The surface covered by this nanobody was a patch of strands, loops and an adjoining helix on a bacterial toxin-antitoxin protein of the TumE family. It offered both aromatic and charged side chains. All structures, and all reported gains and losses in binding, were computational estimates rather than measurements.

Target sequence: MLILKLLSDADFIVSYEVHDYRQWDRGFYYNIRIVFIDSSMLIAREYIDEPQRDYSFHWQNSDNKLLKRWDNAPHYRELMTFPYHMHMESWVIESMVVSLEDVLTQIEGILKDKKS

Starting nanobody sequence: QVQLVESGGGSVQAGGSLRLSCAASGSTVSNLIMGWFRQAPGKEREGVAALDAGAGSKYYADSVKGRFTVSLDNAKNTVYLQMNSLKPEDTALYYCAAAYYGTDSPRDPDGYDYWGQGTQVTVSA

Computed backbone of the complex, before any changes:
């Protein structure tokens, strides 16, 4: 996979682990965990079954505290449904498509800024 | 260090429009969560709008939905708050704020690490 080569070549990434990968005629699914040079971790999930695409990218520190999340999947949002509709003062996702590469580029930029 | 400078405040009659600018330095606005807050005399600071460009998401307080729009210009490293159909109740000192990390509550000032000095908006009847 081209993404695995990208992960191996990135100097801000220490390691990665493929927890699940499946493919079929109309798509694929992966679950990859990526560890960065500051010991933070990204849990990256993406599901494609044409024409549907769902993704969830969860960036957390070494204590498993959430740093940032990129998510367009109703499935993942429903797992946190109990307080979901209690206060309608939260983020509204626009129709912007976010790739794993976009997320990694953003994380690299943040790590660079905070190091300086 | 992230630094933020607001501009574009002023006086306008009710029904008018203003556009506030927040110029950032020390980071690109696409790496930041950017928030707009306001504080009127004798009141607590309240979240008005926010933009997380990297996540493709926005927030608006109920009191400003449909009237205010947040946007960005990457080339100028600047975030804007377009304020239309202004009301006297919108009179306040407006602040720009930024953070690298997301929170569940974009309206909570405690979730932001960097703050501008503020720009005054005055809306007369």
């Amino acid at each position: 996979m081209l993404i695995l080569k990208l992960l191996s070549d990135a100097d801000f990434i220490v390691s990665y682990e493929v927890h699940d990968y499946r493919q079929w005629d109309r798509g694929f699914y992966y679950n990859i965990r990526i560890v960065f040079i500051d010991s933070s971790m990204l849990i990256a999930r993406e599901y494609i079954d044409e024409p549907q695409r769902d993704y969830s990218f969860h960036w957390q520190n070494s204590d498993n505290k959430l740093l940032k999340r990129w998510d367009n999947a109703p499935h993942y949002r429903e797992l946190m449904t109990f307080p979901y509709h209690m206060h309608m003062e939260s983020w509204v996702i626009e129709s912007m498509v976010v790739s794993l590469e976009d997320v990694l580029t953003q994380i690299e930029g943040i790590l660079k800024d905070k190091k300086s | 260090q992230v630094q933020l400078v607001e501009s574009g405040g002023g006086s306008v009659q009710a029904g008018g429009s203003l556009r506030l600018s927040c110029a950032a330095s020390g980071s690109t606005v696409s790496n930041l969560i950017m928030g707009w807050f306001r504080q009127a005399p004798g009141k607590e600071r309240e979240g008005v709008a926010a933009l997380d460009a990297g996540a493709g998401s926005k927030y608006y307080a109920d009191s400003v939905k449909g009237r205010f729009t947040v946007s960005l210009d990457n080339a100028k490293n600047t975030v804007y708050l377009q304020m239309n159909s202004l009301k006297p109740e919108d009179t306040a000192l407006y602040y720009c704020a930024a953070a690298y990390y997301g929170t569940d509550s974009p309206r909570d000032p405690d979730g932001y690490d960097y703050w501008g000095q503020g720009t005054q908006v005055t809306v007369s009847a």

Residues were numbered sequentially along each chain, not by an antibody scheme. In the starting model, the binder's three recognition loops (CDR1, CDR2 and CDR3) gathered around the target's Trp91, while CDR1 and CDR3 also reached the helix bearing Asp113. Each mutant was made from the best design so far, initially this starting nanobody.

Given p.Gly54Tyr/p.Ser57Ile, the model expected greatly diminished binding. In CDR2, the backbone of Gly54 had hydrogen-bonded to the target's Trp70, and Ser57 had rested against its Trp91. The mutant could not be placed reliably. Larger side chains may have crowded this closely fitted loop.

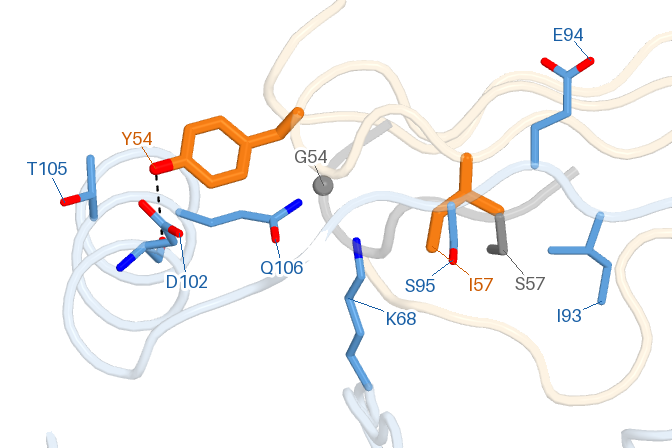
The p.Gly54Tyr/p.Ser57Ile changes near target Lys68, Glu94 and Gln106, with old side chains gray, new ones orange and target residues blue. Dashes in these pictures mark polar contacts in a single prediction; the text goes by what most predictions agree on, which may be fewer bonds.

Next came p.Ser27Asp/p.Tyr101Phe, and predicted affinity worsened sharply. Ser27 in CDR1 had hydrogen-bonded to the target's Asp113, while Tyr101 in CDR3 had lain against its Trp59, Leu67 and Lys114. No dependable arrangement emerged. Repulsion between aspartates or loss of the tyrosine hydroxyl could have been responsible.

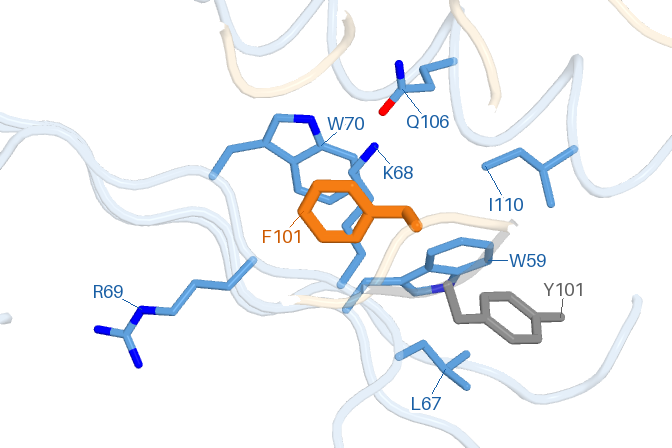
The p.Tyr101Phe change, laid onto the earlier pose, with target Trp59, Leu67 and Ile110.

With p.Ser57Asn/p.Arg107Tyr, computed binding came out weaker than for the best design so far. Asn57 left the target's Trp91 for Ile93 and Ser95. In CDR3, Tyr107 exchanged a salt bridge to the target's Glu89 for packing against His87 and Trp91. The binder shifted, and new hydrogen bonds apparently failed to compensate for its Ile33, Ala50 and Asp52 leaving that tryptophan.

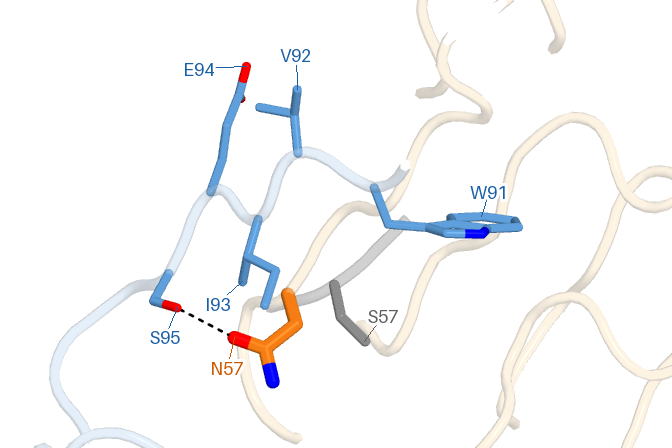
The p.Ser57Asn change with target Trp91, Ile93 and Ser95.

By the model's reckoning, p.Ile33Arg/p.Tyr101Asn was a much weaker binder than the best design so far. Ile33 in CDR1 had touched the target's Trp91, and Asn101 lacked the ring that had covered its Trp59 and Leu67. With the binding geometry uncertain, the two effects could not be separated.

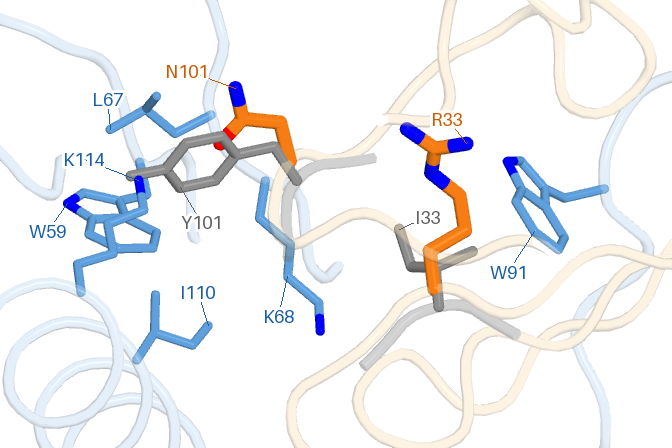
The p.Ile33Arg/p.Tyr101Asn changes with target Trp59, Leu67 and Trp91.

Against the target, p.Gly54Asn/p.Tyr59Gly/p.Arg107Leu was predicted to perform worse than the best design so far. Asn54 met the target's Gln106 but lost the backbone bond to Trp70. Gly59 in CDR2 only grazed the target's Ser90 and Trp91, where tyrosine had covered Glu89 and Trp91. Leu107 still touched Glu89 but could not form a salt bridge. Any of these losses might have mattered.

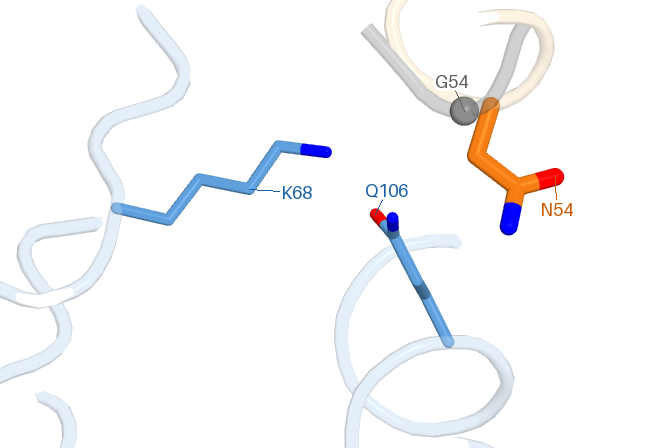
The p.Gly54Asn change with target Lys68 and Gln106.

Comparing p.Gly54Ile/p.Ser57Asn with the best design so far, the predicted advantage lay heavily with the existing design. The small residues beside the target's Trp70 and Trp91 had again been enlarged, and no credible complex resulted. Glycine allows backbone angles that branched isoleucine resists, which may have contributed.

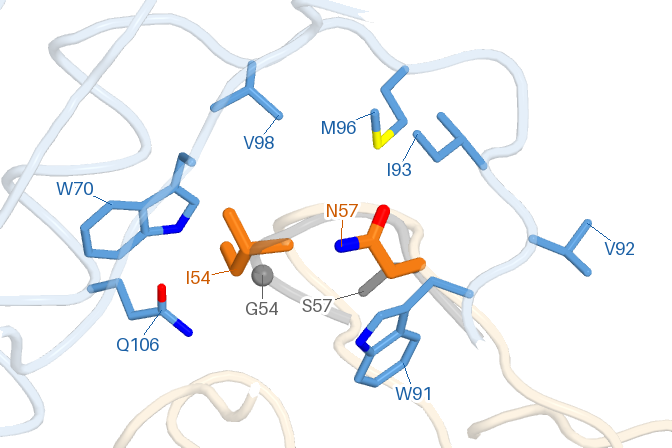
The p.Gly54Ile/p.Ser57Asn changes with target Trp70, Trp91 and Gln106.

Given p.Tyr100Ile/p.Tyr101Trp, binding was expected to fall steeply. Tyr100 in CDR3 had lain along the target's helix at Ile110, Asp113 and Lys114, with Tyr101 beside it. The mutant found no convincing placement, suggesting that hydrophobic bulk alone could not replace this pair.

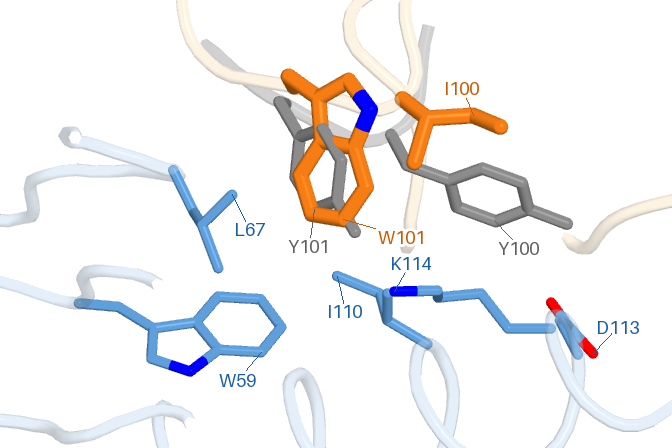
The p.Tyr100Ile/p.Tyr101Trp changes with target Trp59, Leu67, Ile110 and Lys114.

Next came p.Ser27Ala/p.Ile33Arg/p.Ala53Pro, and predicted affinity improved. Ala27 gave up the hydrogen bond to the target's Asp113, but the binder's Thr28 backbone gained one, and its Asn31 bonded to the backbone of target Gly109. Arg33 kept the packing against Trp91, as a long cationic side chain can on an aromatic ring. Pro53, like alanine, only brushed the target's Met96, though it may have stiffened CDR2. No single change could be credited, and all three were carried forward. Arginine's acceptance here implicated Asn101 in the earlier p.Ile33Arg/p.Tyr101Asn result.

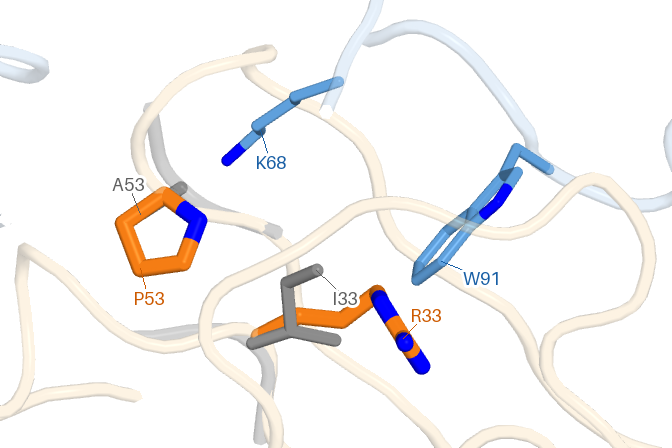
The p.Ile33Arg/p.Ala53Pro changes with target Lys68 and Trp91.

With p.Asp52Ser/p.Ser57Asn, modelled binding came out far weaker than for the best design so far. Asp52 in CDR2 had formed a salt bridge with the target's Lys68 and touched Trp91, whereas serine made no lasting contact. Asn57 slipped from the target's Trp91 and Ile93 to the edge of Glu94. The binder moved, its Arg33 and Ala50 leaving Trp91 and its Gly54 releasing Trp70, as though CDR2 had lost an anchor.

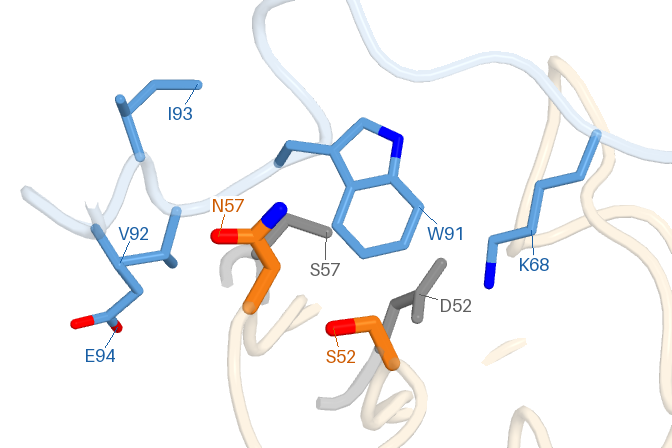
The p.Asp52Ser/p.Ser57Asn changes with target Lys68, Trp91 and Glu94.

By the model's reckoning, p.Met34Val/p.Ser105Arg was a stronger binder than the best design so far. Neither position 34 in CDR1 nor 105 in CDR3 had held the target steadily, and afterwards Arg105 merely skimmed its His87. The binder's Gly54 gained a backbone hydrogen bond to target Gln106, but direct contacts explained little. Both changes were kept.

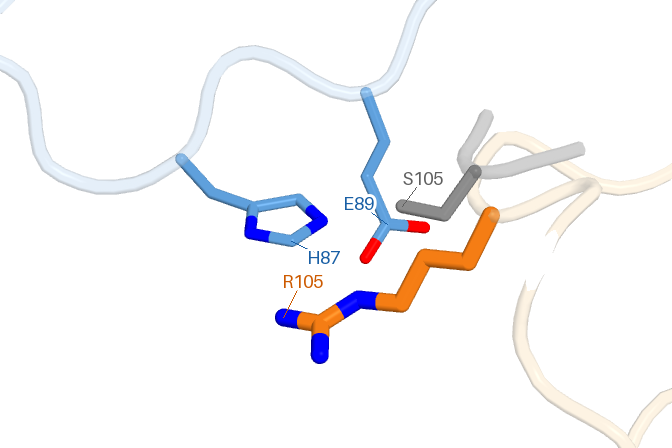
The p.Ser105Arg change with target His87 and Glu89.

Against the target, p.Asn31Asp/p.Gly102Phe was predicted to perform far worse than the best design so far. Asn31 in CDR1 had nestled against the target's Gly109 and Ile110, hydrogen-bonding to Gly109 and Asp113. Gly102 in CDR3 had paired its backbone with that of target Leu67. The mutant's position was unresolved. Aspartate probably brought an unwelcome charge to the acidic helix, and phenylalanine may have obstructed the pairing.

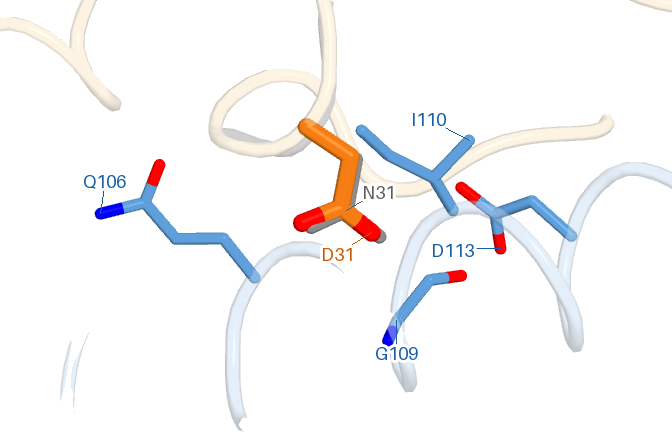
The p.Asn31Asp change, laid onto the earlier pose, with target Gly109, Ile110 and Asp113.

Comparing p.Lys58Gln/p.Asp104Pro with the best design so far, the computed advantage lay strongly with the existing design. Gln58 in CDR2 preserved the backbone bond to the target's Val92 but reduced a salt bridge with Glu94 to a hydrogen bond. Pro104 in CDR3 abandoned a salt bridge with the target's Arg69, and the Gly54 bond to Gln106 also disappeared. Charge pairing therefore seemed important.

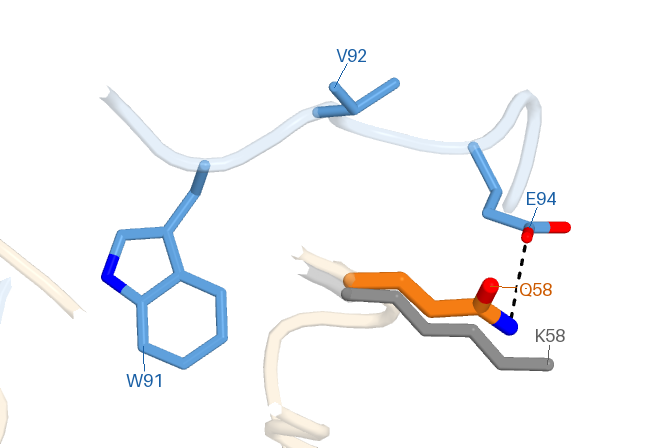
The p.Lys58Gln change with target Trp91, Val92 and Glu94.

Given p.Gly102Met/p.Thr103Val, the model expected much poorer binding. These CDR3 residues retained their backbone bonds to the target's Leu67 and Trp91, and methionine added packing against its Leu66 and Lys68. However, the binder's Asp104 lost its salt bridge to Arg69, perhaps because the loop had to adjust.

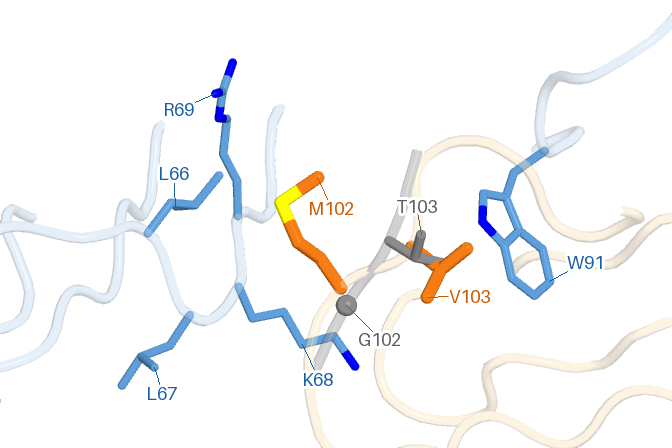
The p.Gly102Met/p.Thr103Val changes with target Leu66, Leu67, Arg69 and Trp91.

Next came p.Thr28Asp/p.Tyr101His, and predicted affinity worsened greatly. Aspartate put a negative charge where CDR1 had bonded to the target's Asp113, and histidine offered a smaller, more polar ring to its Trp59 and Leu67. Either could explain why no trustworthy complex was obtained.

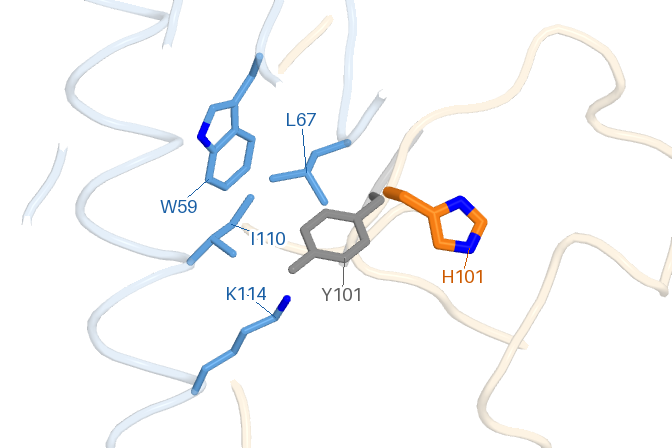
The p.Tyr101His change with target Trp59, Leu67 and Lys114.

With p.Asp52Asn/p.Tyr100Lys/p.Tyr101Pro, computed binding came out much weaker than for the best design so far. The changes removed the charge facing the target's Lys68 and both rings covering the region around its Leu67, Ile110 and Lys114. The model settled on no clear arrangement, leaving their individual costs unknown.

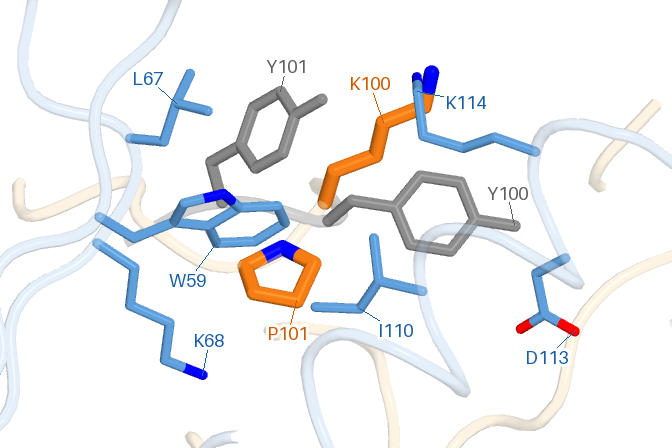
The p.Tyr100Lys/p.Tyr101Pro changes, laid onto the earlier pose, with target Trp59, Leu67, Ile110 and Lys114.

By the model's reckoning, p.Ala27Lys/p.Gly56Tyr was a stronger binder than the best design so far. Where alanine had hardly reached the target's Asp113, Lys27 lay against it and hydrogen-bonded to its backbone and to Ser116. Tyr56 in CDR2 kept the backbone bond to target Glu94 while adding packing against Ser95 and Val98. The binder's Tyr100 also gained a hydrogen bond to Asp113. Both changes plausibly extended the interface, and both were kept.

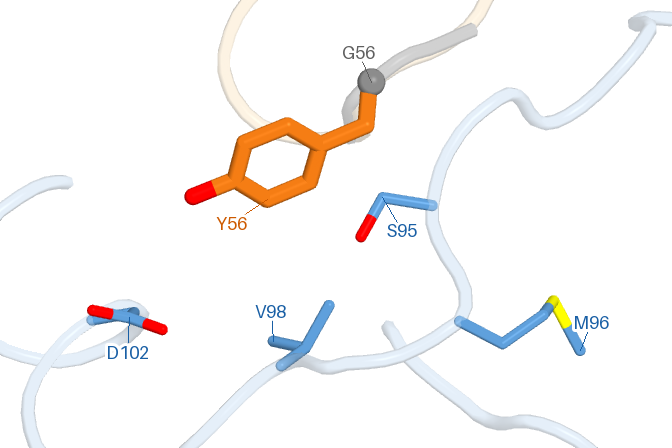
The p.Gly56Tyr change with target Ser95, Met96 and Val98.

This mutant was the best design overall, with a confidently modelled interface and far better predicted binding than the start. It carried p.Ser27Lys/p.Ile33Arg/p.Met34Val/p.Ala53Pro/p.Gly56Tyr/p.Ser105Arg.

Final nanobody sequence: QVQLVESGGGSVQAGGSLRLSCAASGKTVSNLRVGWFRQAPGKEREGVAALDPGAYSKYYADSVKGRFTVSLDNAKNTVYLQMNSLKPEDTALYYCAAAYYGTDRPRDPDGYDYWGQGTQVTVSA

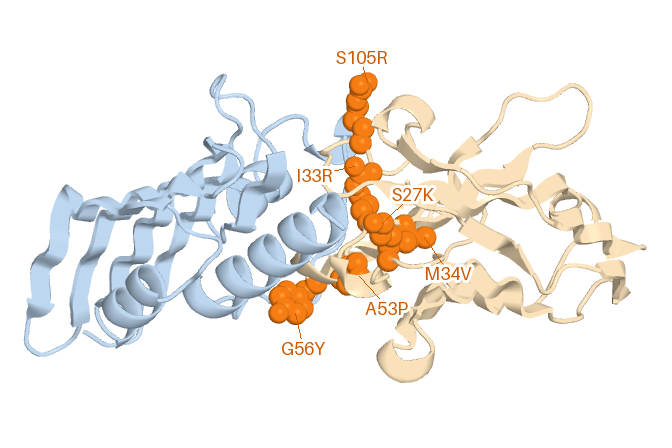
The whole final complex, with the target pale blue, the binder pale orange and side chains differing from the start shown as orange spheres.

The predictions favored a binder that enclosed the target's Trp91, using Arg33, Ala50, Asp52, Ser57, Tyr59 and Pro106, and that set Tyr100 and Tyr101 against the target's helix and neighboring strands. They favored complementary charges, with binder Asp52, Lys58 and Asp104 facing target Lys68, Glu94 and Arg69. Near the target's Asp113 they preferred hydrogen-bond donors such as Lys27 and Asn31, and beside its Val98 there was room for an aromatic ring at binder position 56.

The predictions disfavored enlarging the binder's Gly54, Ser57 or Gly102, replacing Tyr101, removing those salt bridges, or putting aspartate at positions 27, 28 or 31. Because every mutant combined changes, these preferences remained inferences rather than isolated effects.